Designing a minibinder against a Flavobacteriaceae HPt domain

A phenylalanine lay at the heart of this site, on an HPt domain-containing protein from Flavobacteriaceae. Other hydrophobic side chains surrounded it, with polar and charged ones at the rim. All structures and binding outcomes described here were computed, not measured.

Target sequence: MEQPNLNYVHKLADGNTEFLNQFISIIKSEFPEENETYINAVNAKDNKASAEIVHKLKHKFNILGLEKAYGLAVTYEEQLLKGTYDLHTEFKLILEKITTYLKTI

Starting binder, 64 residues: EEELFRPFADNEDFLEKIFERALASVPGGSVEELLASLSPRQRRFILWVRRRLRERRRRRRRRQ

Here is the predicted structure of the unmutated complex.
Amino acid sequence: MEQPNLNYVHKLADGNTEFLNQFISIIKSEFPEENETYINAVNAKDNKASAEIVHKLKHKFNILGLEKAYGLAVTYEEQLLKGTYDLHTEFKLILEKITTYLKTI
Amino acid sequence: EEELFRPFADNEDFLEKIFERALASVPGGSVEELLASLSPRQRRFILWVRRRLRERRRRRRRRQ
Repeated sequence: MEQPNLNYVHKLADGNTEFLNQFISIIKSEFPEENETYINAVNAKDNKASAEIVHKLKHKFNILGLEKAYGLAVTYEEQLLKGTYDLHTEFKLILEKITTYLKTI
Repeated sequence: EEELFRPFADNEDFLEKIFERALASVPGGSVEELLASLSPRQRRFILWVRRRLRERRRRRRRRQ
């Protein structure tokens, strides 16, 4: 089971702690709002809004080193555009894992 | 090298925030001062970000 991590962010920051902290700060400020947007869009069964927010969230999965979650999100985005929500429970578990992880950094 | 930046390619709001915060972190607030303070990899990242944000501004002007 893959775990969220900062390996990519550290590589990009290249030893610059101030730069690293800016990346972390932005992720921590954006993710909770994106998570809420996802829940609201899915609850409303808004296919386009749901796919759009999953599109944004999958890029954070990449930044946090979640390669399998990224692949799932690519599939899920396509399904949402067609009105299929079958991956919701699995996607929500990924978001909860990220939420917990962000509290530790 | 651009492969390293790909996770940000479709998140221009994130890129704008990181660019603005980076500029605010240097005394003069200039791109020249920022670039002087960065490693070669970070310079390439910042220049790539600036190019992306210019393209975004061009797209926004066309929609008006």

That residue, target Phe23, was covered by binder Phe8 from helix 1, Phe14 and Ile18 from helix 2, and Phe45 from helix 4. Each new design added substitutions to the working design, the best one so far, and was compared with it.

1. I18L/A22M altered binder helix 2, where Ile18 had touched target Gln22, Phe23 and Ile26, and Ala22 had only grazed target Phe19. Predicted affinity was higher, and this became the working design. Leu18 met target Phe19, Phe23 and Ile26, while Met22 reached Phe19 and Gln22. Together they probably covered the hydrophobic patch more fully.

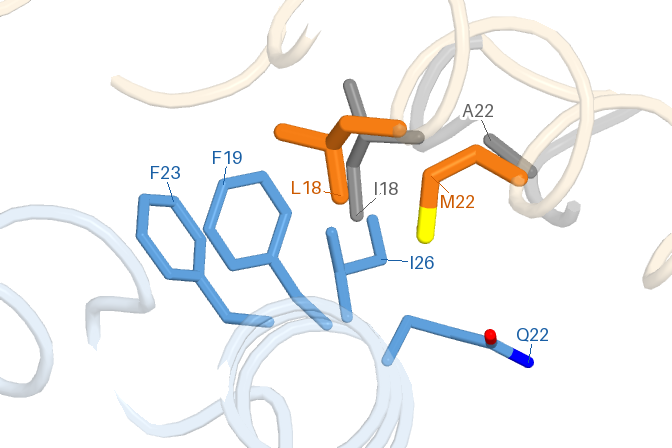
I18L/A22M beside target Phe19, Gln22, Phe23 and Ile26, with old side chains gray, new ones orange and target residues blue. The close-ups each come from a single predicted structure, whose polar contacts are dashed; a bond that most other predictions lack is treated as absent in the text.

2. K17D/L18D/R21H replaced Lys17, salt-bridged to target Glu30; Leu18, on the hydrophobic patch; and Arg21, hydrogen-bonded to target Ser25. The design underperformed badly in silico, and no reliable binding arrangement emerged. A carboxylate facing Glu30 and another buried among nonpolar groups were plausible causes.

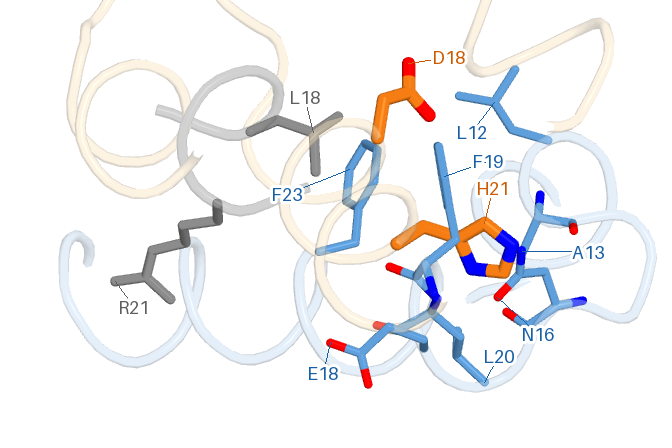
L18D and R21H, overlaid on the earlier design's pose, with target residues including Phe19 and Phe23.

3. D10L/M22N/Q42I changed loop residue Asp10, whose backbone bonded to target His59; Met22, against target Phe19 and Gln22; and Gln42 in helix 4, hydrogen-bonded to target Asn16 and the Ala13 backbone. Predicted affinity was much lower, and the complex could not be modelled with confidence. Isoleucine lacks a hydrogen-bonding side chain and asparagine suits an aromatic patch poorly, so either could have contributed.

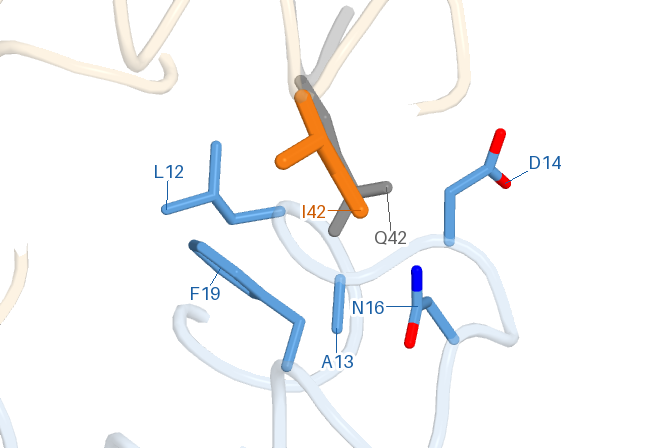
Q42I with target Leu12, Ala13, Asp14, Asn16 and Phe19.

4. L18F/L38F enlarged Leu18, which lay against target Phe19, Phe23 and Ile26, and loop residue Leu38, which brushed target Asn16. This was a poorer predicted binder. Phe18 added target Gln22 and Phe38 reached Phe19, but binder Gln42 lost its bond to Asn16. The rings may have crowded the site.

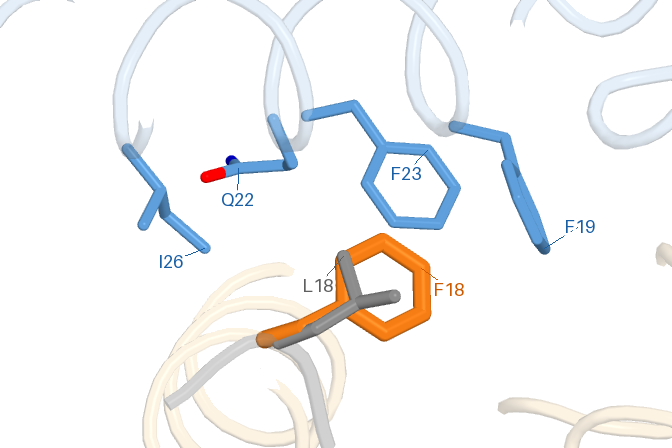
L18F with target Phe19, Gln22, Phe23 and Ile26.

5. L18N/S25Q replaced the same Leu18 along with Ser25, which had rested against target Glu18. Predicted affinity fell. Gln25 hydrogen-bonded to target Gln22, while Asn18 kept Phe23 and Ile26 but lost Phe19. Burying an amide on a nonpolar surface probably cost more than the new bond returned.

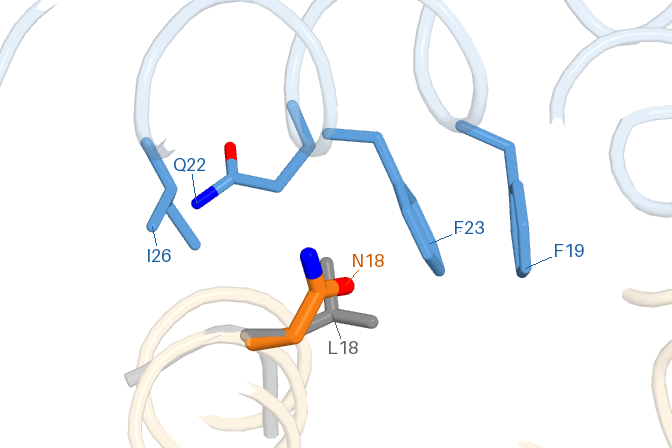
L18N with target Phe19, Gln22, Phe23 and Ile26.

6. D10G/R21Q changed Asp10, in contact with target His59, and Arg21, which lay along target Gln22 and Ile26 and bonded to Ser25. The design outperformed the working design by a wide margin in silico and replaced it. Gly10 scarcely reached His59, but Gln21 kept the arginine's contacts and added hydrogen bonds to the side chain and backbone of target Gln22. An amide both donates and accepts such bonds, which may have suited this polar edge, though glycine could also have relaxed the loop.

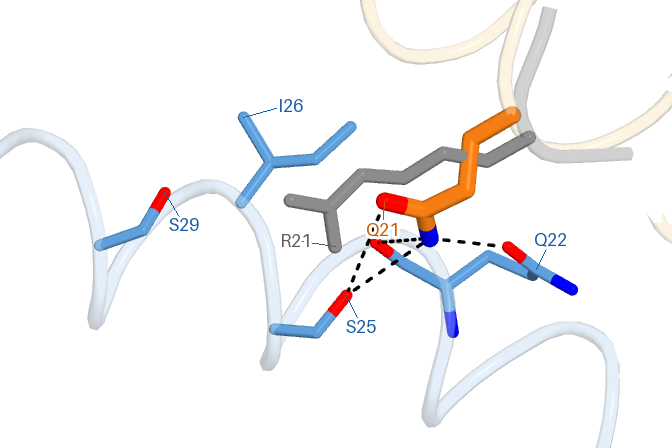
R21Q with target Gln22, Ser25, Ile26 and Ser29.

7. R6Q/Q21F replaced Arg6, which had no lasting target contact, and Gln21, bonded to target Gln22 and Ser25. Predicted affinity was far lower. Gln6 stayed clear of the target, and Phe21 touched Gln22 and Ile26 without any hydrogen bonds. Losing those bonds was the likelier cause.

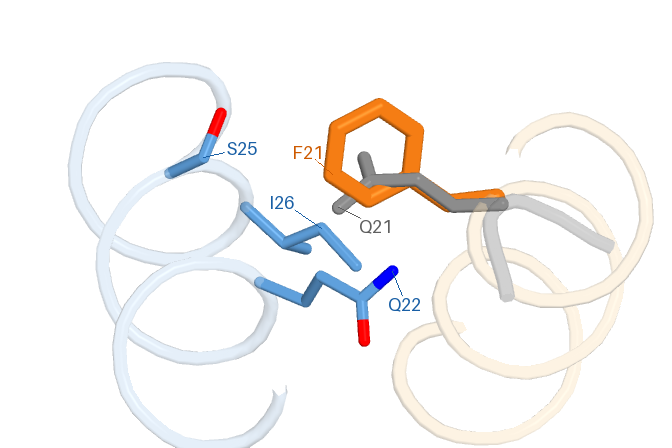
Q21F with target Gln22, Ser25 and Ile26.

8. Q21R/M22L returned that hydrogen-bonding Gln21 to arginine and shortened Met22, which touched target Phe19 and Gln22. The result was a much poorer predicted binder. Leu22 kept both neighbours, whereas Arg21 bonded to target Ser25 but not Gln22. This again pointed to the amide, although leucine's branched shape may have mattered.

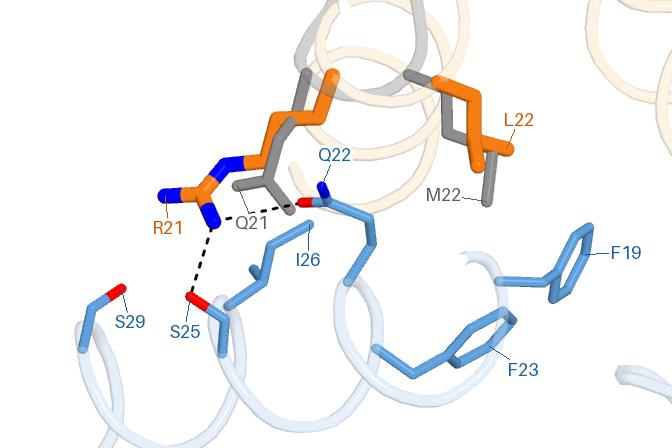
Q21R/M22L with target residues including Phe19, Gln22, Ser25 and Ile26.

9. F5Q/G10E changed Phe5, against target Leu12, and Gly10, at the fringe of target His59. Predicted affinity was about the same, and the working design stayed. Gln5 left the interface, while Glu10 contacted His59 and bonded to it through the backbone. Either both positions were tolerant or the effects cancelled.

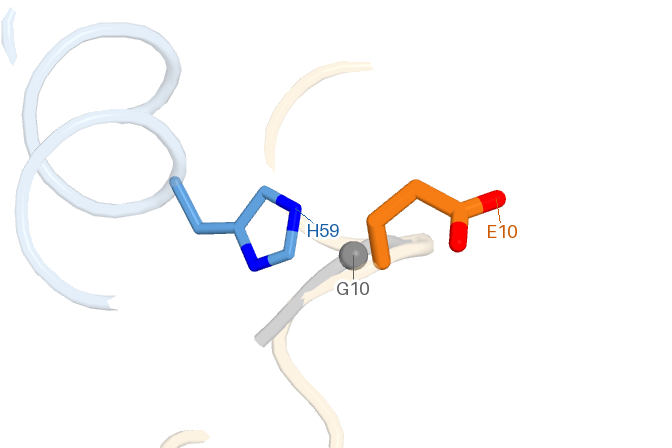
G10E beside target His59.

10. P7A/N11A trimmed Pro7, against target Tyr8, and loop residue Asn11, against target His59. The design performed comparably in silico and was not adopted. Ala7 still touched Tyr8, and Ala11 just skimmed target His59 and Ile63. Neither original side chain seemed essential.

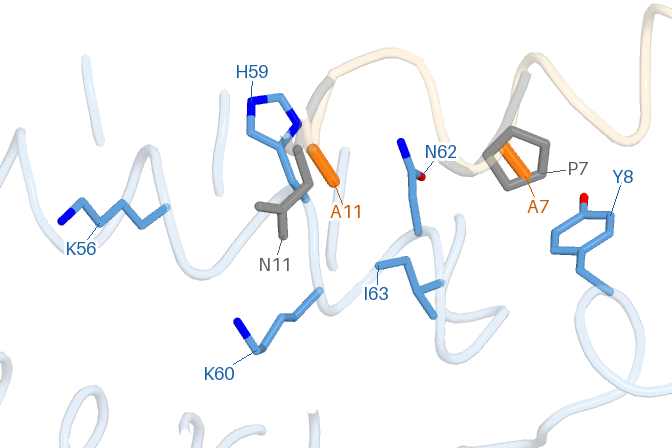
P7A/N11A with target residues including Tyr8, His59 and Ile63.

11. Q21R/S30T/R41E replaced Gln21, partner of target Gln22 and Ser25; Ser30, away from the interface; and Arg41, which touched target Leu12 and bonded to the Lys11 backbone. Predicted affinity dropped sharply. Arg21 again lacked the bonds to Gln22, and neither Thr30 nor Glu41 held a target contact. The losses at positions 21 and 41 may both have counted.

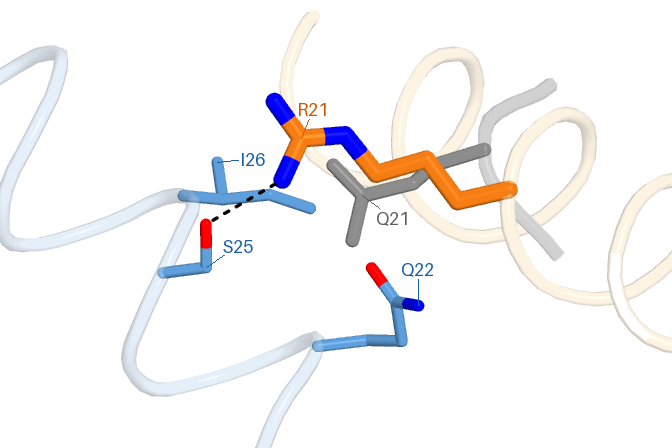
Q21R with target Gln22, Ser25 and Ile26.

12. R6Q/Q42V changed the non-contacting Arg6 and also Gln42, which now bonded to the backbone of target Leu12 and Ala13 and touched Phe19. The design strongly underperformed in silico. Gln6 made no contact, and Val42 met Ala13 and Phe19 without hydrogen bonds. The target backbone probably needed a polar partner, though an indirect effect of R6Q was not excluded.

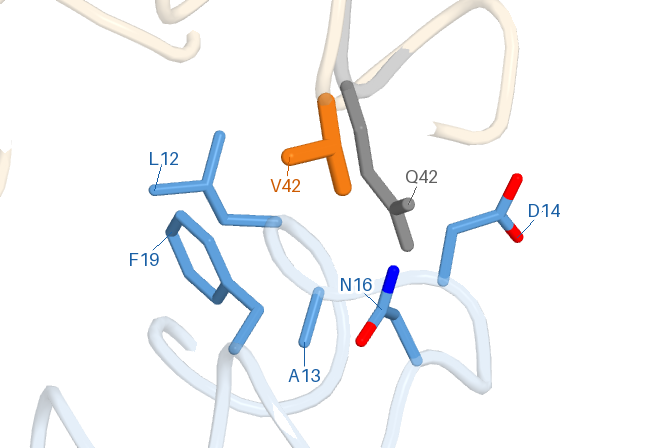
Q42V with target Leu12, Ala13, Asp14, Asn16 and Phe19.

13. L4Q/F14E replaced Leu4, against target Lys11 and Leu12, and Phe14, nestled among target Phe23, Ile26, Ile27 and Ile63. This made a far poorer predicted binder. Gln4 lost contact. Glu14 formed a salt bridge with target Lys60 but sat near the like charges of Glu30 and Glu34, and kept only Ile26 of its hydrophobic neighbours. Emptying that pocket probably outweighed the new ion pair.

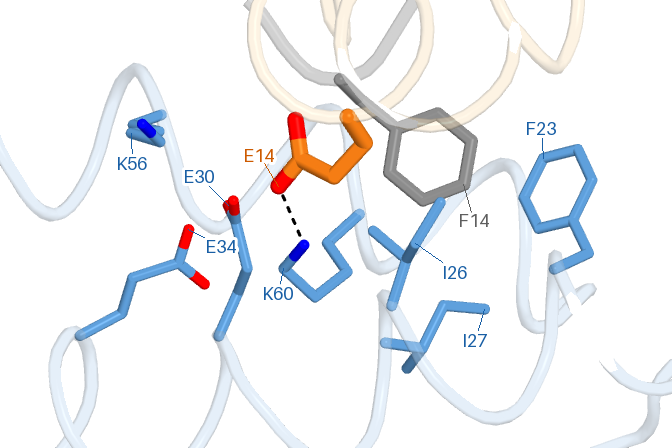
F14E with target residues including Phe23, Ile26, Ile27, Glu30, Glu34 and Lys60.

14. R6S/F8M changed Arg6, still off the interface, and Phe8, which touched target Tyr8, Val9, Leu12, Phe23 and Ile63. Predicted affinity was lower. Ser6 made no contact, Met8 kept every partner but Val9, and binder Gln21 lost its hold on target Gln22. A flexible chain may have filled the space less well than a flat ring.

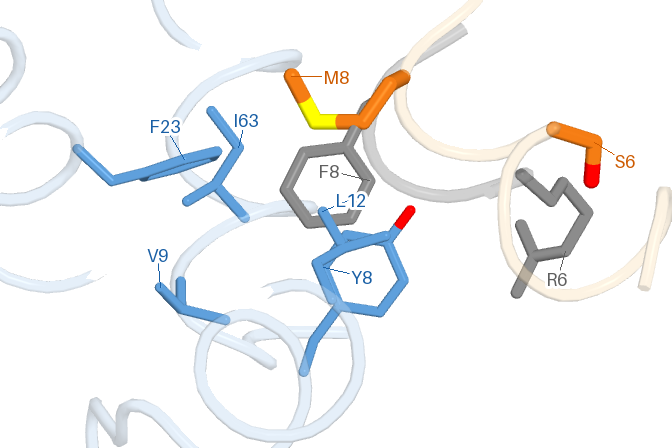
F8M and R6S with target Tyr8, Val9, Leu12, Phe23 and Ile63.

15. P7V/Q42F replaced Pro7, beside target Tyr8, and Gln42, bonded to the backbone of target Leu12 and Ala13. In silico, the design underperformed by a large margin. Val7 added target Asn62, while Phe42 lay against Asn16 and Phe19 with no hydrogen bonds. As with isoleucine and valine, a nonpolar residue at position 42 was the likely liability.

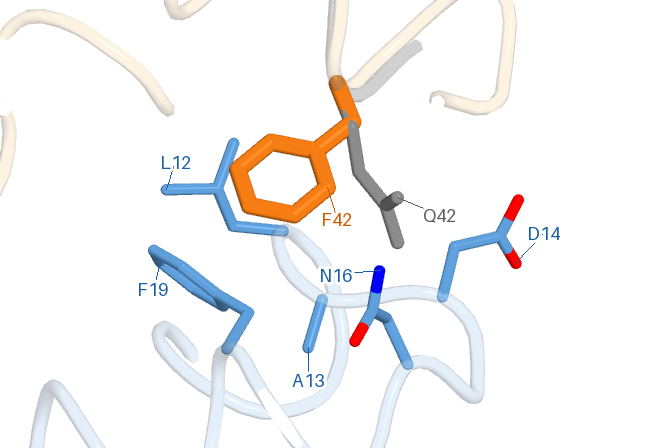
Q42F with target Leu12, Ala13, Asp14, Asn16 and Phe19.

16. E2D/P7V/S39N changed Pro7, on target Tyr8, and two loop residues, Glu2 and Ser39, neither then in steady contact. It was a better predicted binder and became the working design. Asp2 remained free, Val7 touched target Tyr8 and Asn62, and Asn39 hydrogen-bonded to target Asp14. Either rim contact could have helped, and valine's presence here suggested that Q42F had caused the preceding drop.

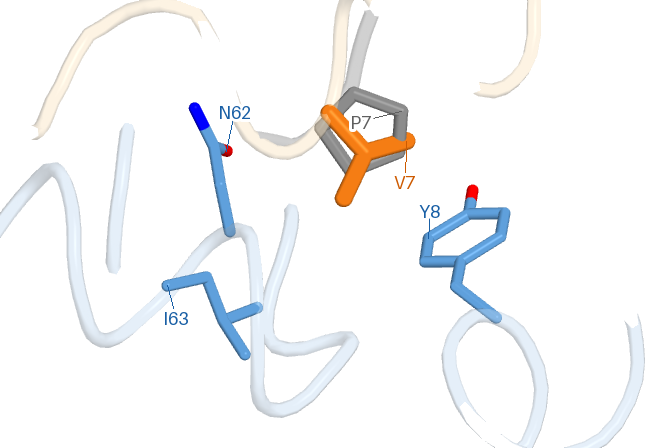
P7V with target Tyr8, Asn62 and Ile63.

17. N11A/D13E altered Asn11, against target His59, and Asp13 in helix 2, salt-bridged to target Lys56. Predicted affinity was essentially unchanged, so the working design was retained. Glu13 preserved the salt bridge, and Ala11 only lightly met target His59 and Ile63. Either acid apparently served at this edge.

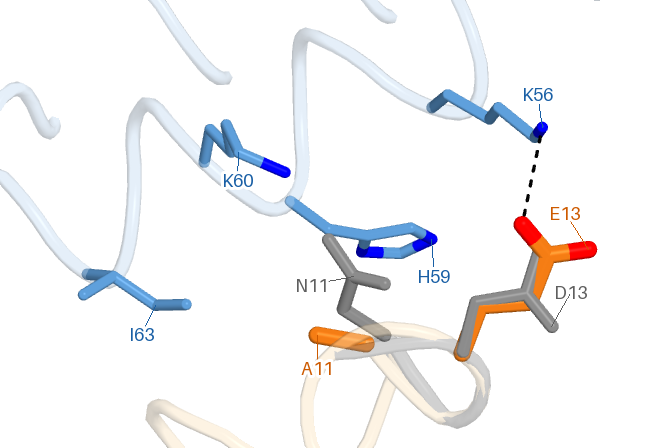
N11A/D13E with target Lys56, His59, Lys60 and Ile63.

Design 16 was the best overall, carrying E2D/P7V/D10G/I18L/R21Q/A22M/S39N. Its interface was modelled with confidence, and its predicted affinity was far higher than that of the starting binder.

Final sequence: EDELFRVFAGNEDFLEKLFEQMLASVPGGSVEELLASLNPRQRRFILWVRRRLRERRRRRRRRQ

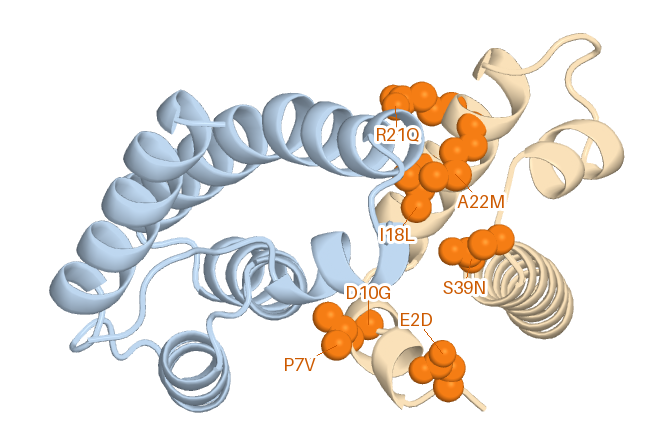
The final complex, with the target pale blue, the binder pale orange and side chains that differ from the start as orange spheres.

Substitutions were always made in groups, so the lessons for single positions remain inferences. The predictions favored a hydrophobic centre over target Leu12, Phe19, Phe23, Ile26 and Ile63, supplied by phenylalanine at binder positions 8 and 14, leucine at 18 and methionine at 22, alongside the unvaried Phe45. They also favored two flanking glutamines: binder Gln21, bonding to target Gln22 and Ser25, and binder Gln42, bonding to the backbone of target Leu12 and Ala13.

At the rim, the preferred design placed binder Val7 on target Tyr8, Asn39 by target Asp14, an acid at 13 by target Lys56 and Lys17 by target Glu30. Binder positions 5, 10 and 11 appeared more forgiving. The predictions argued against charged or polar residues in the centre, an aromatic ring at 18, arginine or phenylalanine at 21, and nonpolar side chains at 42.